# Fitting an antibody to the strand edge and loops of a DUF4160 protein

A surface that mixes exposed backbone, hydrophobic patches and charges of both signs poses an awkward chemical problem. A binder must replace the hydrogen bonds that water provides and cover the greasy side chains without stranding a charge. Here that surface belonged to a DUF4160 domain-containing protein, and the binder was an antibody Fv.

Target sequence: MPRISEFYGIAVYIYYRDHNPPYFHAIYGDSEAVIDIRSGAILEGSLPRRAGKLVAEWRELHRDELLADWALAESQQPLLPIEPLD

Starting design: VH: QVQLVQSGAEVKKPGSSVKVSCKASGGSISDHTVGWVRQAPGQGLEWVGSVWAKYGIINYARKFQGRVTITADKSSNIAYMELTSLRFEDTAVYYCARKEPYEDEDYVVGQSYGFAVWGQGTTVTVSS VL: QSALTQPPSASGSPGQSVTISCTGTYNDFGRSNSVSWYQQHAGKVPKLMIFEGSKRPSGVPDRFSGSKSGNTASLTVSGLQAEDEADYYCSSSANGLGGWVFGGGTKLTVL

Modelled complex:
């Protein structure tokens, strides 16, 4: 799976599966969460609280870029990297 | 405590449709994933599909794709499962079930709790 | 669809431990800790016993434990009691998102 961002040990990636609302994956160590792009809700999985907070901050900054990458994935096009959280 | 109460038993002919309701009390039908699971006589549990209406997330098992529609109505607090083009093998008890929130001191968690609250089941019999 | 594979039956005497396996064959099973276990007594609705691989809901005795290694999840029932006689189903999220698959079930008999 291509990674679209990485920061503070957190890897972020998108892959399109079906007709679900837009989401992305965040991996930190042995933890993985699936997160709704529009709301930031954790749909599945878990993250340590600090990692979860960093992902939430990053998602809010890059929500539009995440939606654009979701559209690229939906049309089977290469995804664009997104700036890491500072 | 959340409770799920399902509609009553149905006897249907092959080729017809059935719509089973699942009304929640003591909690929301739309804020958490509601799943539909069936069990044919003497058989195991089989996932049919699910809805998380708050986020518009709907999934159907491949076996039922094209024949099942799952919805939830926030205002009435009722979820529905409609199965069309009924066959004899669709004879089963149909359960609705809802995921519960799970809190963890060290983790932010999604709906990883599993289906903790179950309706009483609705028997659907398909016979000629 | 490649489902979760469980033994069709298991048995033990009161006080013994019994382990029921659940083996997945699809890509996401080995990476996910979303495995849950359900107990179903004859004529009753299923009851959640284990979630997230190893966690117990409130009210489930600690003699029920879950674990996962690679593509195999396990439910262990220690200190077996007569009321543990039931069917047991593993379940996992099929792709990490809203989709679920059940194992075929294991009939646990207390001898």

All structures and changes in binding came from computation, and none was measured. Numbering runs sequentially along each chain rather than following an antibody scheme. Binder residues are marked VH or VL, and unmarked residues belong to the target.

## The CDR-H3 backbone and its neighbors

Round 1 put histidine in place of VH Asp106, aspartate in place of VH Gly110 and glutamine in place of VL Leu97, and predicted affinity fell. VH His106 kept the backbone hydrogen bond with Arg49, but VH Asp110 traded the glycine's backbone bond with Gly45 for a side-chain bond to the backbone of Ile42. In CDR-L3, the glutamine gave up the leucine's hydrophobic contact with Tyr23 and Leu43. Either loss could have mattered.

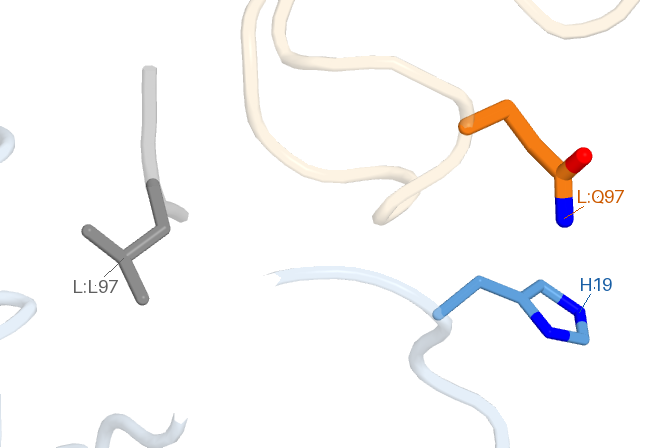
Glutamine in place of VL Leu97 near target His19, with the old binder overlaid on the new pose; close-ups show old side chains gray, new ones orange and target residues blue. Only one of the repeated predictions is pictured each time, with dashes for its possible hydrogen bonds; a bond that most other predictions lack is treated as absent in the text.

Round 2 combined aspartate in place of VH Tyr55, threonine in place of VH Ile58 and proline in place of VH Gly110, and was strongly disfavored by the calculation. No reliable binding arrangement emerged. The tyrosine, in CDR-H2, had rested against Ser39 and Ala41, while the isoleucine had no consistent partner. Proline lacks an amide hydrogen and restricts the backbone, so it may have been unable to pair with Gly45.

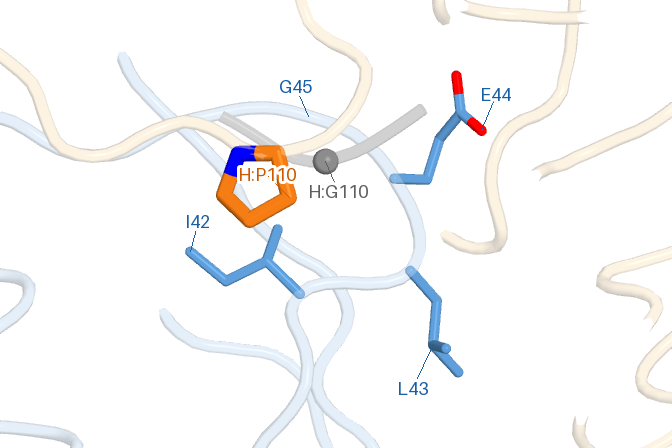
Proline in place of VH Gly110, with target Ile42, Leu43, Glu44 and Gly45.

With phenylalanine in place of both VH Gly56 and VH Gly110, and tyrosine in place of VH Glu105, round 3 had far lower predicted affinity. The complex could not be modelled with confidence, so the contacts offered no explanation. Rings where glycines had been might have crowded the loops or prevented their turns.

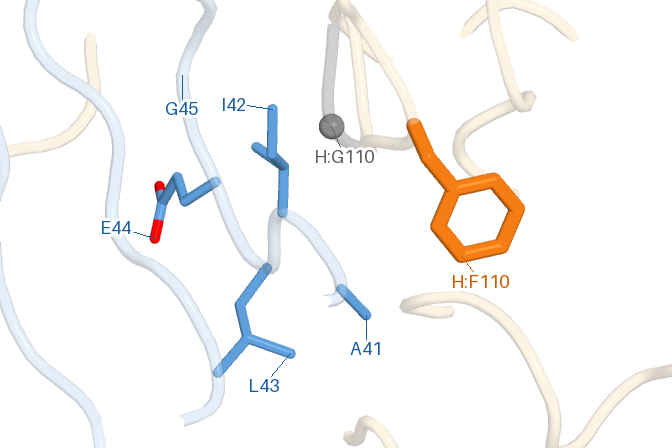
Phenylalanine in place of VH Gly110, beside target residues Ala41 through Gly45.

## CDR-H2 and CDR-L3 around Leu43

Round 4 placed asparagine in place of VH Tyr55, glutamine in place of VH Ile57 and lysine in place of VL Arg31, and it underperformed in silico. The tyrosine had covered Ser39 and Ala41, and the isoleucine Pro21 and Leu43. Both amides merely grazed the target, suggesting that polar groups covered this patch poorly. Neither side chain at VL position 31 made lasting contact.

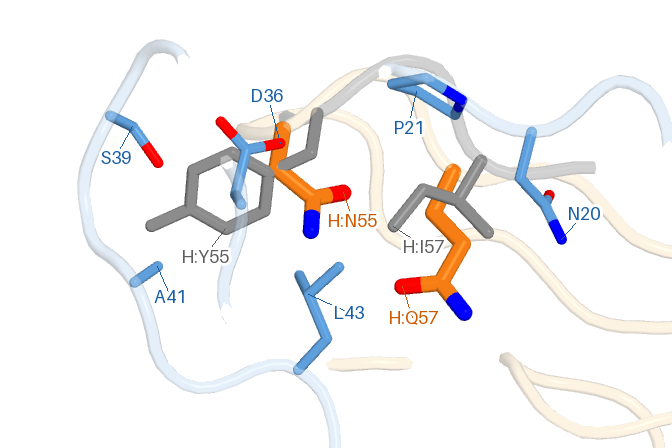
Glutamine in place of VH Ile57 and asparagine in place of VH Tyr55, with target Asn20, Pro21, Asp36, Ser39, Ala41 and Leu43.

Alanine in place of VL Ser93 and aspartate in place of VL Gly96 left predicted affinity about level in round 5. The aspartate formed a salt bridge with Arg17, while the alanine lost a faint contact with Glu44. An exposed ion pair may barely repay the cost of shedding water. The starting design remained the best design so far.

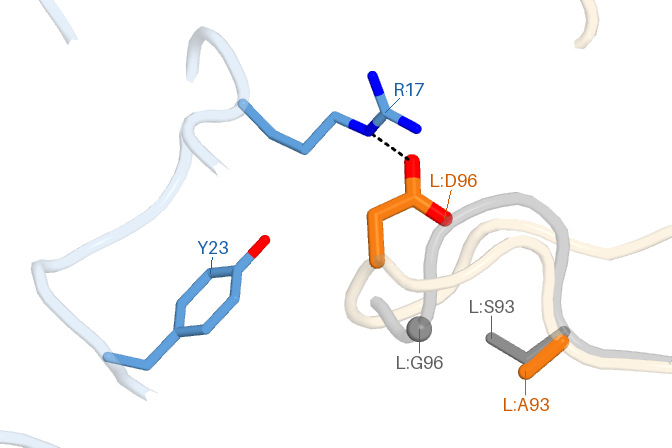
Aspartate in place of VL Gly96 and alanine in place of VL Ser93, with target Arg17 and Tyr23 and the old binder overlaid on the new pose.

Round 6 used proline in place of VH Ile57, glutamine in place of VH Glu105 and alanine in place of VH Asp106, a combination computed to be unfavorable. The proline still met Pro21 but no longer reached Leu43. Both CDR-H3 positions kept their bonds to Arg49, which used the binder's backbone, although removing the acids may have weakened attraction to that arginine.

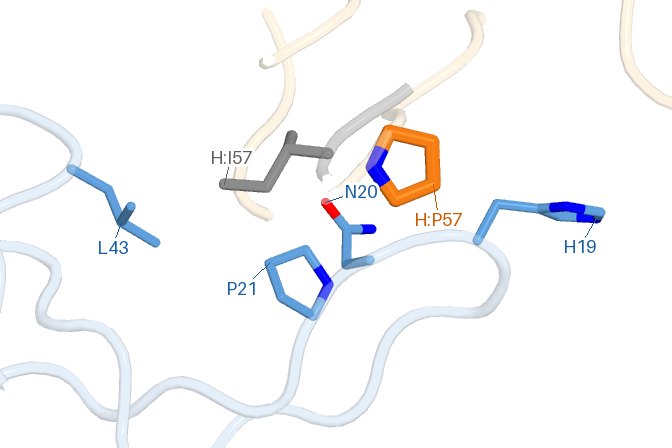
Proline in place of VH Ile57, with target His19, Asn20, Pro21 and Leu43.

## From Arg49 across to Arg17

Round 7 brought leucine in place of VH Asp104, serine in place of VH Val108 and threonine in place of VL Ser93, with little change in predicted affinity. The serine kept the backbone pairing with Leu47 but lost the valine's snug fit against Ile42, Leu47 and Arg49. VH positions 104 and 105 also let go of Arg49. A new backbone bond between VH Gln111 and Gly45 may have compensated.

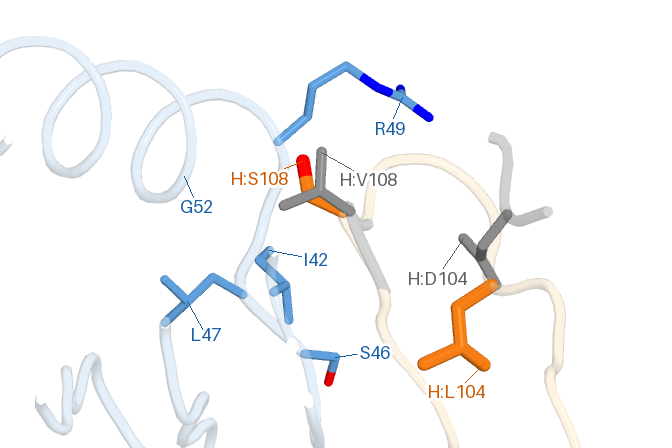
Serine in place of VH Val108 and leucine in place of VH Asp104, with target Ile42, Ser46, Leu47, Arg49 and Gly52.

Predicted affinity fell sharply in round 8, with valine in place of VH Ile58, serine in place of VH Asp104 and lysine in place of VH Val108. VH position 104 again released Arg49. Unlike serine in the previous round, lysine at VH position 108 also lost the backbone pairing with Leu47. A long, positive side chain probably fitted badly in a hydrophobic spot bordered by arginine.

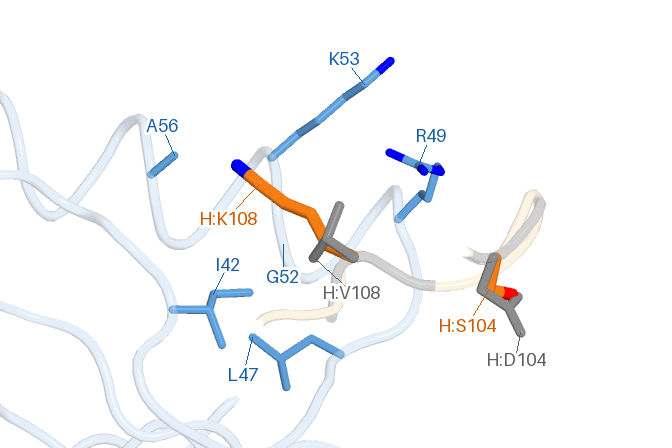
Lysine in place of VH Val108 and serine in place of VH Asp104, with target Ile42, Leu47, Arg49, Gly52, Lys53 and Ala56.

Round 9 joined histidine in place of VH Tyr55, proline in place of VH Ile57 and aspartate in place of VL Asn95, and it underperformed badly in silico. The asparagine had lain against Arg17, so an acid might have seemed complementary, but no trustworthy complex was obtained. Disturbing both CDR-H2 contacts together was a possible cause.

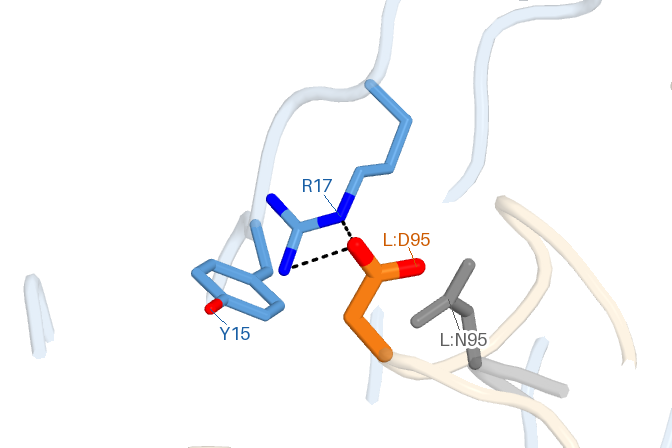
Aspartate in place of VL Asn95, with target Tyr15 and Arg17.

In round 10, histidine in place of VH Tyr107 and serine in place of VH Gly110 were disfavored by the calculation. The smaller ring kept Leu47, Pro48 and the backbone bond to Arg49 but lost Ser46. The serine leaned on Ile42 and no longer paired with Gly45, hinting that even a small side chain disturbed the backbone here.

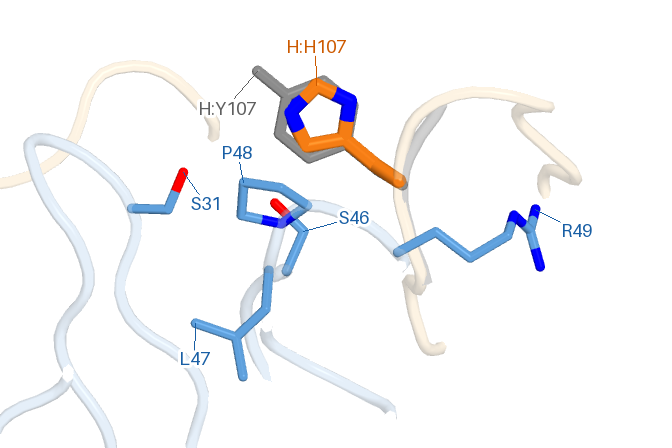
Histidine in place of VH Tyr107, with target Ser31, Ser46, Leu47, Pro48 and Arg49.

## CDR-L1 and the strand around Glu32

Round 11 introduced proline in place of VH Gly56 and arginine in place of VL Gly30, and predicted affinity rose. Neither glycine had held the target, nor did the proline. The arginine, however, lay against Tyr15 and formed a salt bridge with Glu32, while VL Ser32 gained contact with Glu32 and a backbone bond with Gly45. This engagement of CDR-L1 plausibly outweighed the lost contact between VH Trp52 and Leu43. Both swaps entered the best design so far.

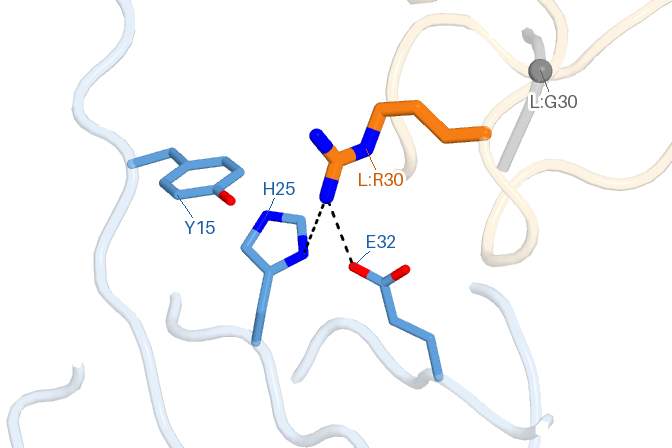
Arginine in place of VL Gly30, with target Tyr15, His25 and Glu32 and the old binder overlaid on the new pose.

Valine in place of VH Ile57, tyrosine in place of VH Ser112 and aspartate in place of VL Ser93 gave much lower predicted affinity in round 12. VL Ser93 had by then been hydrogen bonding to Glu44, and the aspartate set a negative charge beside that acid. Repulsion would explain why neutral swaps there had been tolerated. The valine also exchanged Asp36 and Leu43 for Pro21, and the tyrosine found no partner.

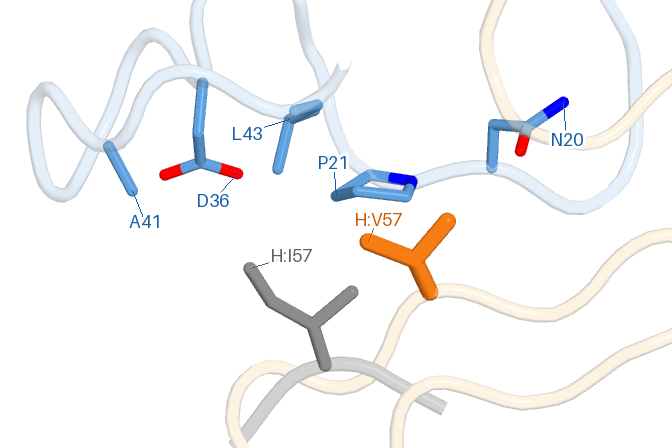
Valine in place of VH Ile57, with target Asn20, Pro21, Asp36, Ala41 and Leu43.

Round 13, with methionine in place of VH Tyr107 and proline in place of both VH Gly110 and VL Ala94, was computed to be highly unfavorable. Methionine covered Ser46, Leu47 and Pro48 as tyrosine had, but the backbone bond to Arg49 disappeared. So did the bonds from VH position 110 and VL Ser32 to Gly45. Side-chain coverage apparently could not make up for lost backbone pairing.

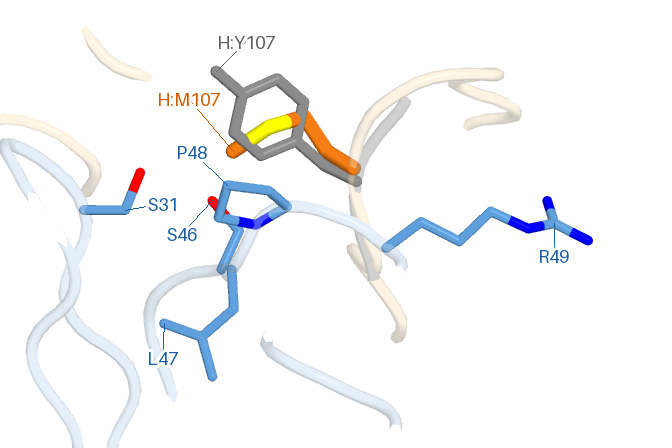
Methionine in place of VH Tyr107, with target Ser31, Ser46, Leu47, Pro48 and Arg49.

Round 14 put arginine in place of VL Ser32, alanine in place of VL Ser34 and valine in place of VL Asn95, and predicted affinity hardly moved. The binder shifted, and the arginine formed a salt bridge with Asp30. The serines' contacts with Glu32, Gly45 and Glu44 were lost, so gains and losses may have cancelled. These swaps were not kept.

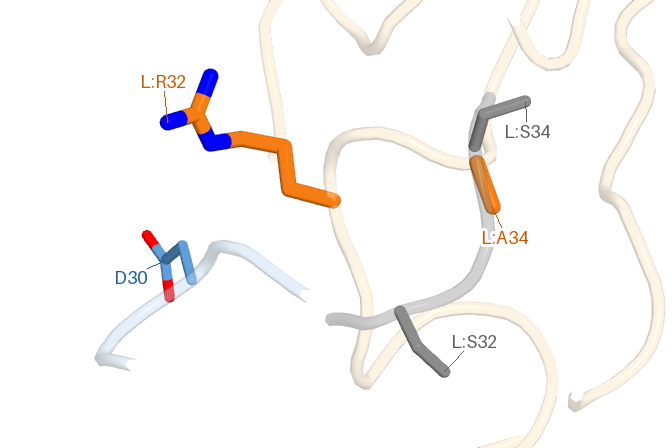
Arginine in place of VL Ser32 and alanine in place of VL Ser34, with target Asp30 and the old binder overlaid on the new pose.

Predicted affinity was lower in round 15, with aspartate in place of VL Ser32, threonine in place of VL Asn95 and glutamine in place of VL Leu97. The aspartate lost hold of Glu32 and Gly45, perhaps repelled by the acidic surface. Glutamine again surrendered the leucine's contact with Tyr23, and a new bond from the threonine's backbone to Arg17 was seemingly not enough.

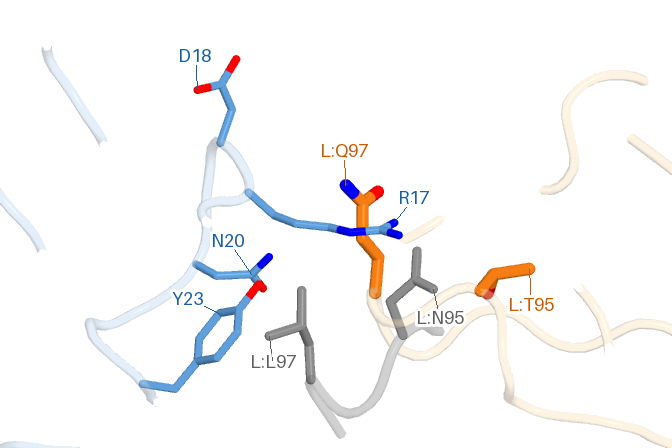
Threonine in place of VL Asn95 and glutamine in place of VL Leu97, with target Arg17, Asp18, Asn20 and Tyr23.

Round 16 combined threonine in place of VH Val109, proline in place of VL Ser32 and glutamate in place of VL Asn95, and it outperformed the best design so far in silico. The binder shifted, and the proline gave up the bond with Gly45 to nestle against Ile27, Asp30 and Glu32. The glutamate's backbone bonded to Arg17, while the threonine kept the valine's contact with Ser46. VH Trp52 and VH Tyr55 settled on Leu43. Better nonpolar coverage may have helped, though no swap was isolated, and all three were carried forward.

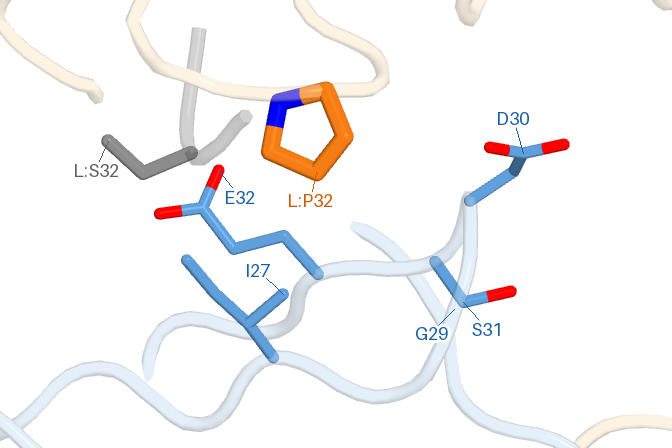
Proline in place of VL Ser32, with target Ile27, Gly29, Asp30, Ser31 and Glu32 and the old binder overlaid on the new pose.

## The central strand and its rim

Round 17 tested phenylalanine in place of VH Trp52, serine in place of VH Asp106 and leucine in place of VH Gly110, and predicted affinity fell steeply. The smaller ring only brushed Leu43, and the leucine touched Ile42 instead of pairing with Gly45. The serine kept its backbone bond with Arg49, but VH Asp104 and VH Tyr107 lost theirs, suggesting a disturbance along the whole loop.

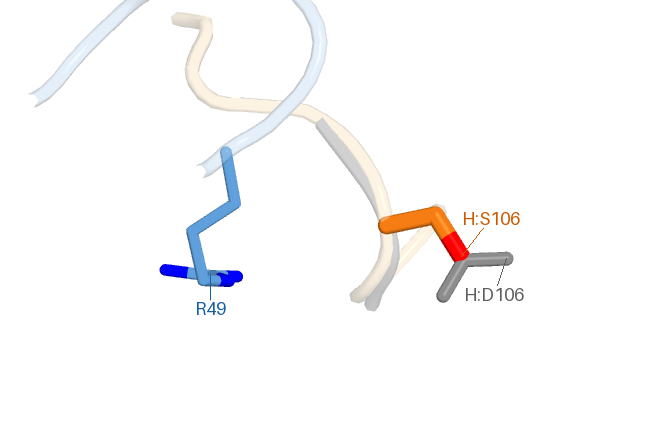
Serine in place of VH Asp106, with target Arg49.

Round 18 restored glycine in place of VH Pro56 and added lysine in place of VL Arg30 and threonine in place of VL Trp100, a set favored by the calculation. The arginine had already lost its salt bridge and only skimmed Tyr15, and neither new VL side chain held the target. The glycine lightly touched Asn20's neighbor His19, VH Ile57 gained Asn20, and VH Gln111 hydrogen bonded to Glu44. The benefit may have been indirect, since contacts at the swapped positions did not explain it. All three swaps were kept.

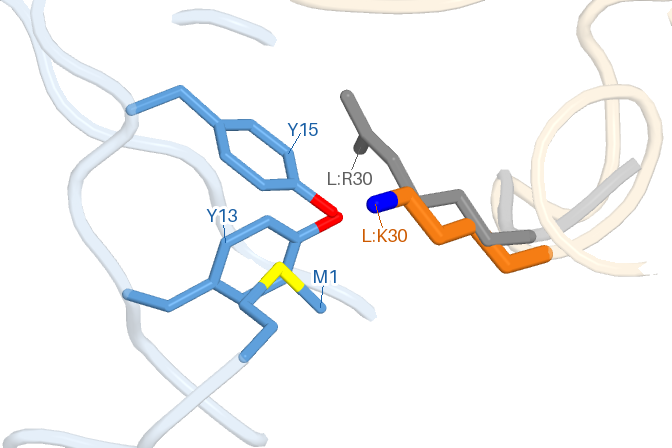
Lysine in place of VL Arg30, with target Met1, Tyr13 and Tyr15.

## What this target wants from a binder

The round 18 design was the best overall, with a confidently modelled interface and far higher predicted affinity than the start. It differed from the start by VH Thr109 and VL Lys30, Pro32, Glu95 and Thr100.

Final design: VH: QVQLVQSGAEVKKPGSSVKVSCKASGGSISDHTVGWVRQAPGQGLEWVGSVWAKYGIINYARKFQGRVTITADKSSNIAYMELTSLRFEDTAVYYCARKEPYEDEDYVTGQSYGFAVWGQGTTVTVSS VL: QSALTQPPSASGSPGQSVTISCTGTYNDFKRPNSVSWYQQHAGKVPKLMIFEGSKRPSGVPDRFSGSKSGNTASLTVSGLQAEDEADYYCSSSAEGLGGTVFGGGTKLTVL

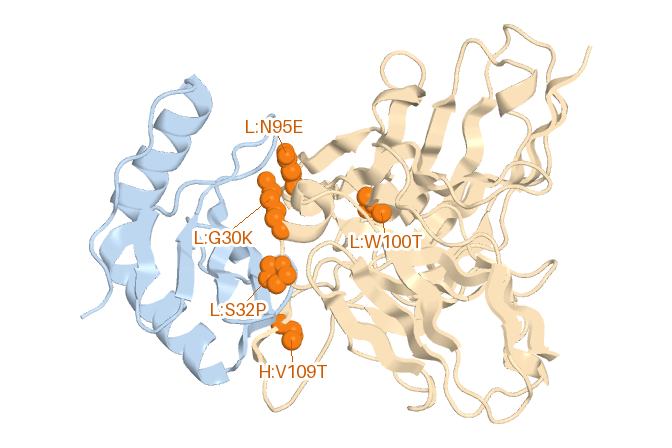
The whole final complex, with the target pale blue, the binder pale orange and side chains that differ from the start as orange spheres.

The predictions favored a CDR-H3 backbone laid along the target from Leu43 to Arg49, with VH positions 104 to 107 holding Arg49, VH Val108 pairing with Leu47 and VH Gly110 with Gly45. Every round that replaced this glycine was disfavored, although always alongside other swaps. VH position 107 suited a tyrosine over Ser46, Leu47 and Pro48, and VH position 108 a small, uncharged side chain.

Around that core, the calculations preferred aromatic or aliphatic cover: VH Trp52 and VH Tyr55 on Leu43, VH Ile57 on Pro21, VL Leu97 on Tyr23 and Leu43, and VL Pro32 on Ile27. The target's acids met complementary partners in the final model, with VH Lys99 and VH Gln111 at Glu44, and VL Arg31 and VH Tyr113 at Glu32.

The predictions argued against acids at VL positions 32 and 93, lysine at VH position 108, and polar replacements for the hydrophobic side chains around Leu43. A new salt bridge did not reliably raise predicted affinity, and the favored designs all preserved the CDR-H3 backbone pairing.